# Reshaping an antibody interface against a KTSC domain-containing protein

The starting design was an antibody Fv set against a KTSC domain-containing protein from the Bacteroidota/Chlorobiota group.

Target sequence, possibly one domain of the protein: MEHYLNKSGNSPITRFLIEDEKVTVWYNDDTSYSYSYPRAGQPIVDKIKELAVLGEGLATFISQQAKFLYDHKIDKPGT

Starting design: VH: EVTLKESGPALVKPTQTLTLTCTFSGFSLSISDMDVGWIRQPPGKALEWLANIYRHNDKAYNPSLKNRLTISKDTSKNQVVLTMTNMDPVDTATYYCARLQGGTFLVWGQGTMVTVSS VL: DIQMTQSPSSLSASVGDRVTITCLASEDIDKFVAWYQQKPGKAPKLLIYAASYLESGVPSRFSGSGSGTDYTLTISSLQPEDFATYYCQQYWNILATFGGGTKVEIK

Residues are numbered sequentially along each chain. VH faced target Arg39 and the stretch from Phe68 to Asp71, with VH Asp35 forming a salt bridge to Arg39. VL covered a helical surface that included target Pro43, Ile44, Phe61 and Gln65, and VL Asp30 paired with target Lys47.

All structures and effects came from comparing computer predictions, and none was measured. Each variant was built on and judged against the best design so far, called the reference.

## The CDR-L3 and CDR-H2 contacts

Relative to the starting reference, VL tryptophan 92 to histidine weakened the predicted association. The tryptophan had rested against target Phe61 and Gln65, with a hydrogen bond from its backbone to Gln65. Histidine is smaller and more polar, but the variant could not be placed reliably on the target, so the cause remained unclear.

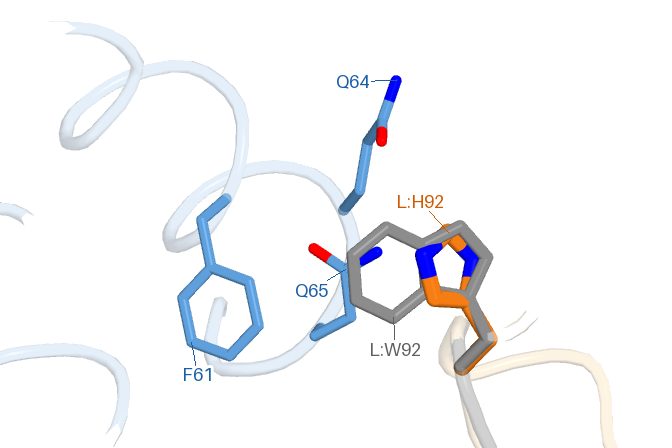
VL tryptophan 92 (gray) to histidine (orange), overlaid on the reference pose, with target Phe61, Gln64 and Gln65 in blue. These views use one predicted model apiece and draw its polar contacts as dashes; some don't hold up in repeat predictions, and the text doesn't count them.

Next came VH aspartate 58 to methionine, and modelled binding worsened sharply. The aspartate had touched target Phe68 and hydrogen-bonded to Tyr70. No dependable arrangement emerged for the variant, although a long nonpolar chain may have been a poor replacement for a short polar one.

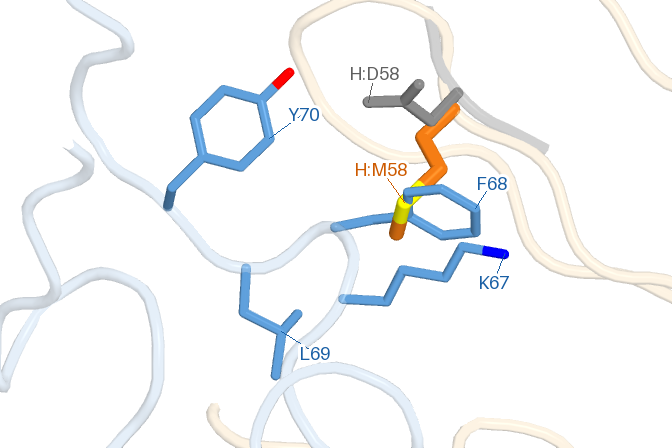
VH aspartate 58 to methionine, overlaid on the reference pose beside target Phe68 and Tyr70.

## Around target Arg39 and Leu69

For VH glycine 102 to leucine together with VL tryptophan 92 to histidine, the prediction was a large setback. The glycine, in CDR-H3, had grazed target Arg39, Ala40, Gly41, Ile44 and Leu69, and the variant's position was uncertain. The pair fared worse than the histidine alone, suggesting that leucine added harm, perhaps through crowding.

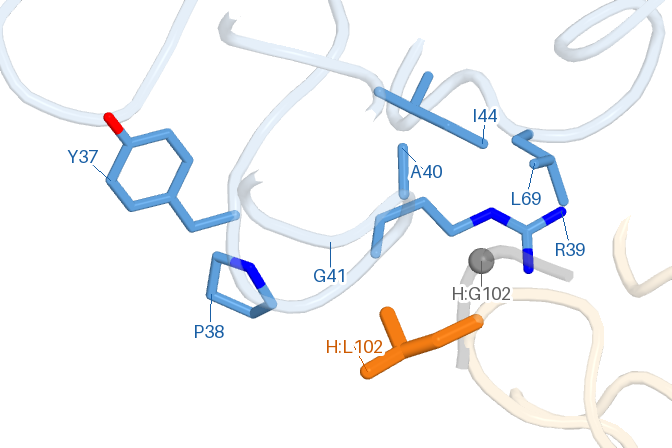
VH glycine 102 to leucine, with target Tyr37 through Gly41, Ile44 and Leu69.

Engineered into the reference, VH glycine 102 to valine and VL tyrosine 49 to phenylalanine loosened predicted binding. The framework tyrosine had leaned on target Pro43, and phenylalanine keeps its ring while dropping the hydroxyl. Branched valine in place of glycine seemed the likelier problem, but without a trustworthy complex or separate variants, neither could be blamed.

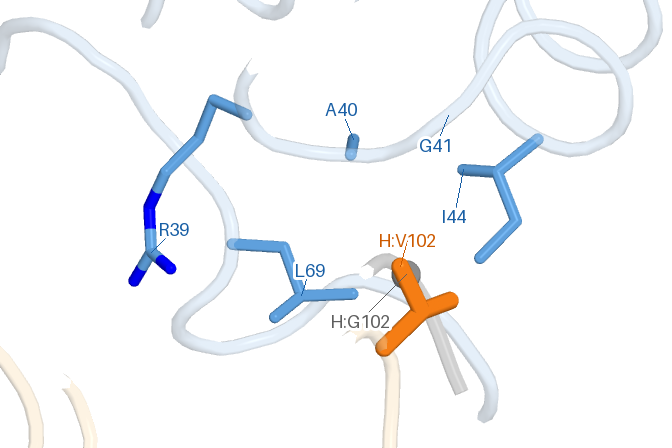
VH glycine 102 to valine, with target Arg39, Ala40, Gly41, Ile44 and Leu69.

The binder was then changed by VH tyrosine 54 to arginine, and severe impairment of computed binding followed. The CDR-H2 tyrosine had lain against target Phe68 and Leu69, whereas the variant found no convincing placement. That hydrophobic patch probably suited an aromatic ring better than a flexible, charged chain.

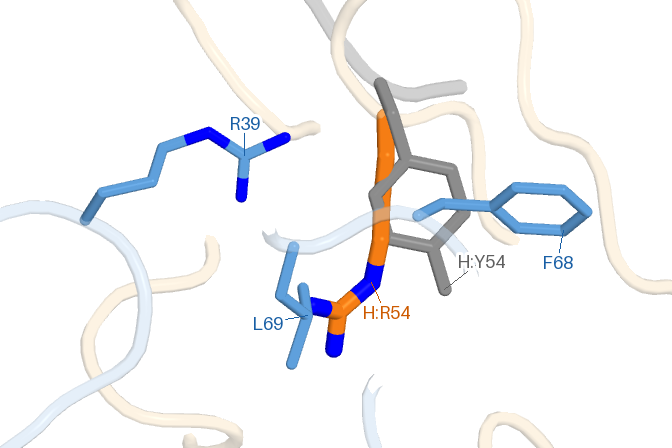
VH tyrosine 54 to arginine, overlaid on the reference pose near target Arg39, Phe68 and Leu69.

The effect of VH arginine 55 to methionine with VL tyrosine 53 to arginine on predicted affinity was beneficial. VH Arg55 had made a salt bridge to target Asp71 but also sat near the positive charge of target Arg39. Methionine packed against both, so relief from repulsion may have outweighed the lost bridge. In CDR-L2, the new arginine brushed target Gln42 and Pro43, where tyrosine had made no lasting contact. Neither substitution was tested alone, and both entered the reference.

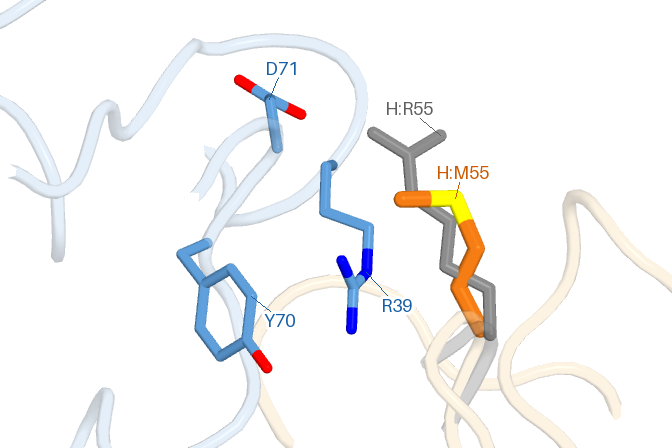
VH arginine 55 to methionine, with target Arg39, Tyr70 and Asp71.

Relative to this reference, VH glycine 103 to leucine strengthened the modelled association and was kept. The glycine had lacked a consistent partner, while leucine reached from CDR-H3 to target Ile44, Gln65 and Leu69, apparently filling a largely hydrophobic space. VL Asn93 also gained contact with target Gln64, and VL Ile94 with Gln65.

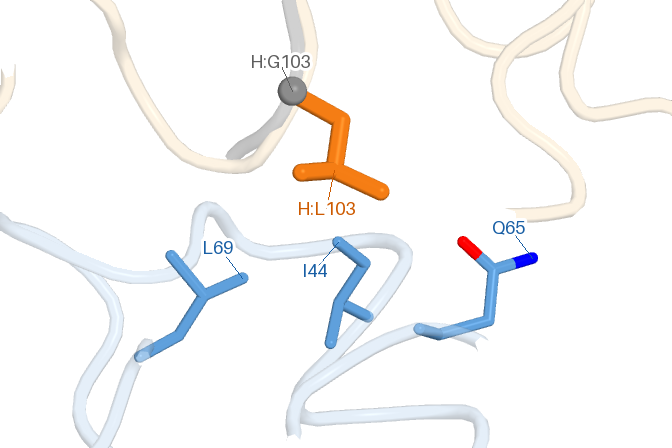
VH glycine 103 to leucine, with target Ile44, Gln65 and Leu69.

When VH aspartate 58 to glutamate was paired with VH glycine 102 to asparagine, predicted binding worsened greatly. Glutamate still touched target Phe68 and made a hydrogen bond to Tyr70, which aspartate lacked in this reference. The glycine had formed a backbone-to-backbone hydrogen bond with target Arg39, whereas asparagine met Ala40 and bonded to the Gly41 backbone. Elsewhere, VH Met55 lost target Asp71 and VL Phe32 lost target Lys47. The larger side chains may have gained local bonds at the expense of the wider fit.

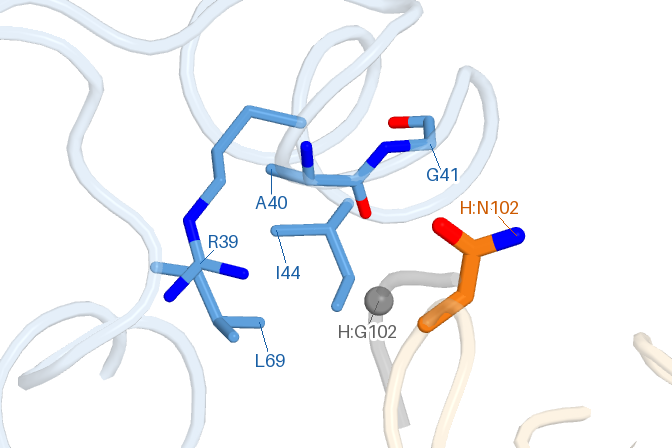
VH glycine 102 to asparagine, with target Arg39, Ala40, Gly41, Ile44 and Leu69.

## The target helices and their surroundings

For VL alanine 50 to arginine with VL asparagine 93 to isoleucine, the prediction was a neutral change, so the reference stayed. The positions kept their respective contacts with target Pro43 and Gln64. Arginine also brought a positive charge near target Lys47, which could have offset any benefit.

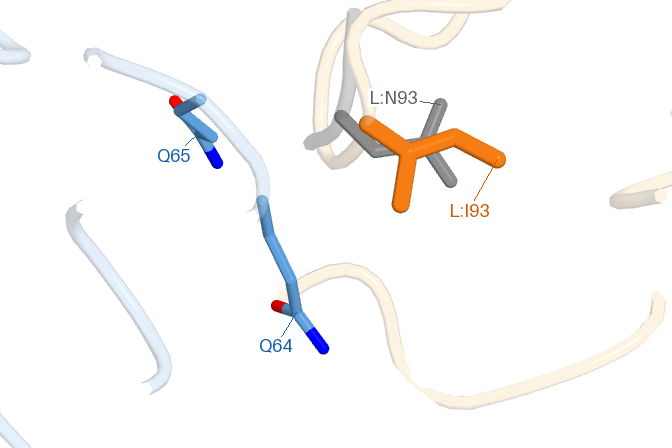
VL asparagine 93 to isoleucine, with target Gln64 and Gln65.

Built into the reference, VH tyrosine 54 to leucine and VH glycine 102 to serine greatly loosened modelled binding. They replaced the ring lying on target Phe68 and Leu69 and the glycine bonded to the Arg39 backbone. Either loss could have mattered, and the resulting complex was too uncertain to interpret.

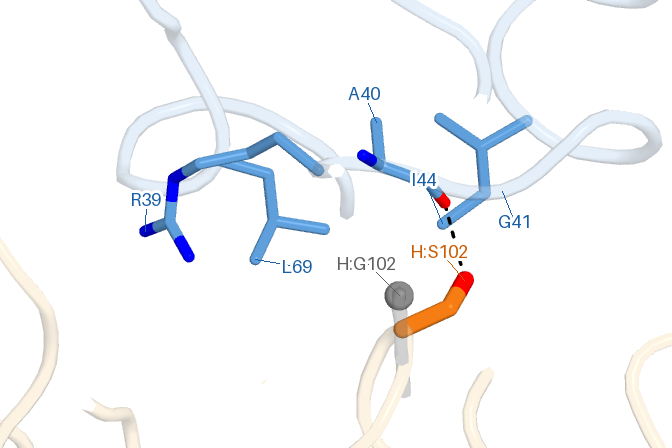
VH glycine 102 to serine, with target Arg39, Ala40, Gly41, Ile44 and Leu69.

The binder was next changed by VL tryptophan 92 to threonine and VL asparagine 93 to threonine. Predicted binding was enhanced, and both were carried forward. Tryptophan had contacted target Phe61 and bonded through its backbone to Gln65, while asparagine had rested on Gln64. The threonines only skimmed Gln64 and Gln65, and VL Ile94 lost its contact with Gln65. These sparser contacts did not explain the gain, but the tryptophan was evidently dispensable in this setting.

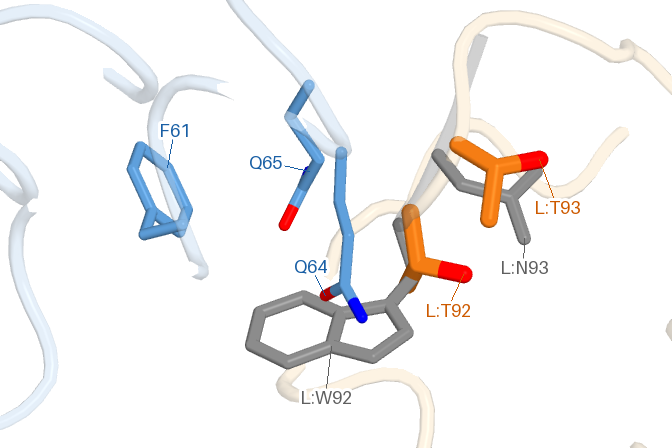
VL tryptophan 92 and asparagine 93, each changed to threonine, with target Phe61, Gln64 and Gln65.

Essentially no effect on affinity was expected from VH methionine 34 to isoleucine, and it was not kept. Neither side chain at this CDR-H1 position engaged the target consistently.

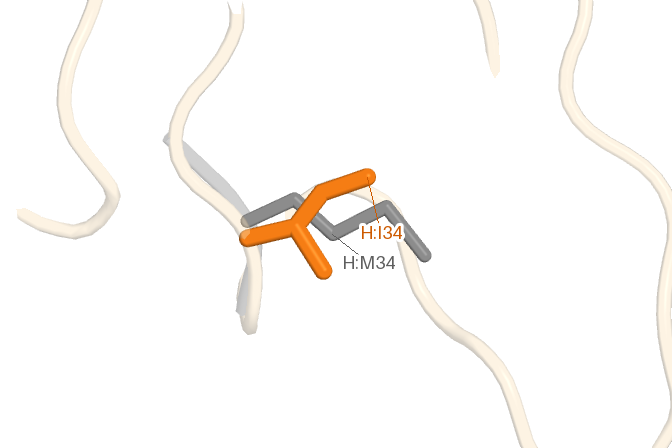
VH methionine 34 to isoleucine, with no target residue near enough to draw.

Relative to the reference, VH aspartate 35 to threonine with VL tyrosine 91 to tryptophan weakened the computed association. Threonine gave up the packing and salt bridge with target Arg39. Tryptophan retained a hydrogen bond from its backbone to target Gln65 and added contacts with Pro43 and Ile44. However, VL Phe32 lost Ile44, and VH Gln101 lost its bond to the target Pro38 backbone. The missing charge pair was a plausible cause, though the bulkier ring could also have contributed.

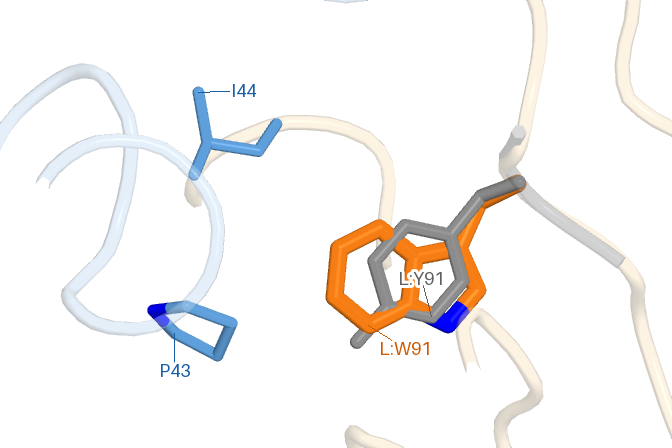
VL tyrosine 91 to tryptophan, with target Pro43 and Ile44.

## The target Phe68 loop and the periphery

With VH alanine 60 to valine and VL isoleucine 94 to leucine, predicted binding improved, and both joined the reference. Valine reached target Phe68, where alanine had made no regular contact. Leucine preserved the backbone hydrogen bond with target Gln64 and the packing against Lys67 and Phe68, while adding Gln65. VH Asp58 lost its hydrogen bond to target Tyr70, which had come and gone between references. Together, the substitutions may have enclosed Phe68 more snugly.

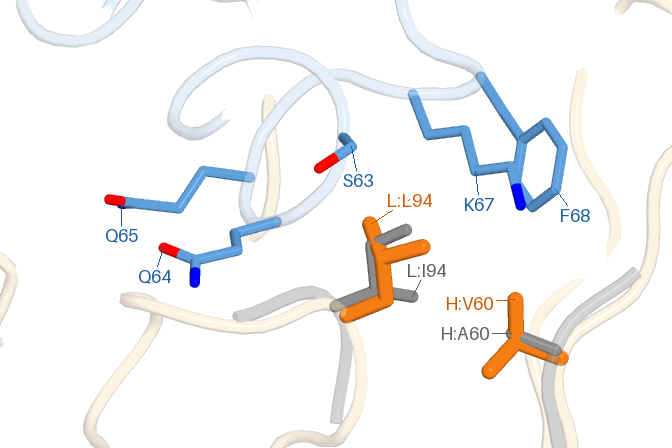
VH alanine 60 to valine and VL isoleucine 94 to leucine, with target Gln64, Gln65, Lys67 and Phe68.

For VH histidine 56 to isoleucine with VL threonine 92 to proline, the prediction was a major setback. Isoleucine still lay against target Tyr70 but could not reproduce histidine's hydrogen bonds to the Tyr70 and Asp71 backbone. Proline's backbone gained a bond to target Gln65, and VL Arg53 settled against Gln42, yet VL Phe32 lost target Pro43, Ile44 and Lys47. Lost polar bonds, a stiffened CDR-L3 or both might have been responsible.

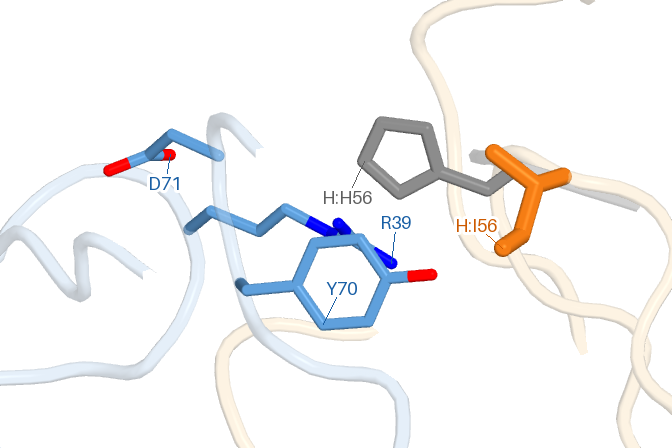
VH histidine 56 to isoleucine, with target Arg39, Tyr70 and Asp71.

Introduced into the reference, VH isoleucine 31 to valine left predicted binding about the same and was not retained. Neither residue held a stable contact with the target, which probably made this small trim in CDR-H1 immaterial.

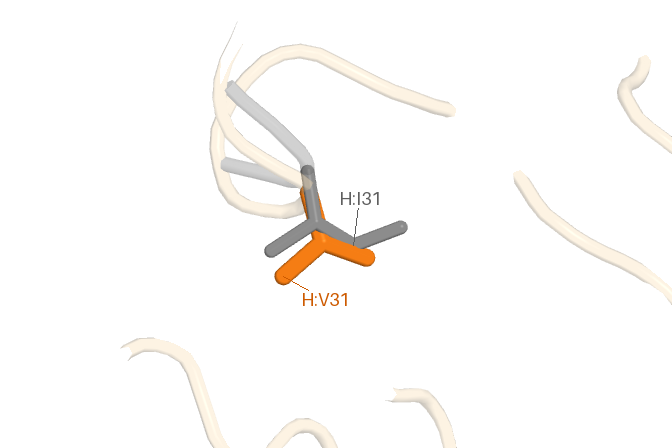
VH isoleucine 31 to valine, with no target residue close enough to show.

## The whole interface

The best design carried Met55, Val60 and Leu103 in VH, and Arg53, Thr92, Thr93 and Leu94 in VL. It was predicted to bind far better than the starting design, with a confidently modelled interface.

Final design: VH: EVTLKESGPALVKPTQTLTLTCTFSGFSLSISDMDVGWIRQPPGKALEWLANIYMHNDKVYNPSLKNRLTISKDTSKNQVVLTMTNMDPVDTATYYCARLQGLTFLVWGQGTMVTVSS VL: DIQMTQSPSSLSASVGDRVTITCLASEDIDKFVAWYQQKPGKAPKLLIYAASRLESGVPSRFSGSGSGTDYTLTISSLQPEDFATYYCQQYTTLLATFGGGTKVEIK

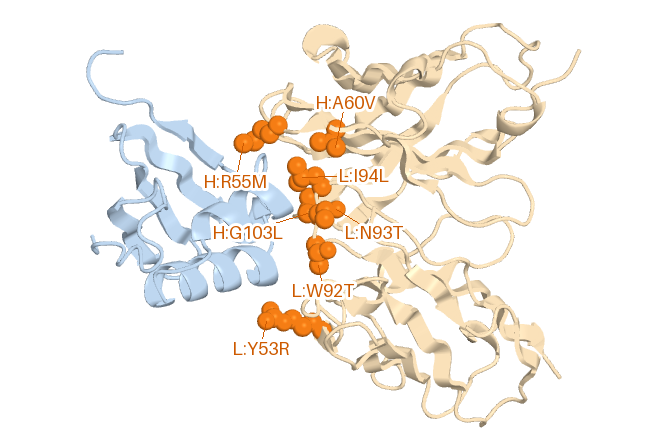
The final complex, with the target pale blue, the binder pale orange and side chains that differ from the start as orange spheres.

The predictions favored hydrophobic packing around target Ile44, Phe68 and Leu69, supplied by aromatic VH Tyr54 and aliphatic VH Val60, VH Leu103 and VL Leu94. Among the retained substitutions, only Leu103 showed its benefit alone. Near target Arg39, they favored acidic VH Asp35, neutral VH Met55 and glycine at VH 102, whose lack of a side chain probably allowed a close backbone approach. VH His56 supplied hydrogen bonds to the target backbone, and short, acidic VH Asp58 stayed beside Phe68. On the helical face, aromatic VL Phe32 and the salt bridge from VL Asp30 to target Lys47 persisted, though neither was varied, and small polar threonines suited VL 92 and 93 as a pair.

The predictions argued against arginine at VH 54 and methionine at VH 58. More tentatively, because the evidence came from paired substitutions, they discouraged adding a side chain at VH 102, removing the polar contacts of VH Asp35 or His56, and placing positive charge beside target Arg39.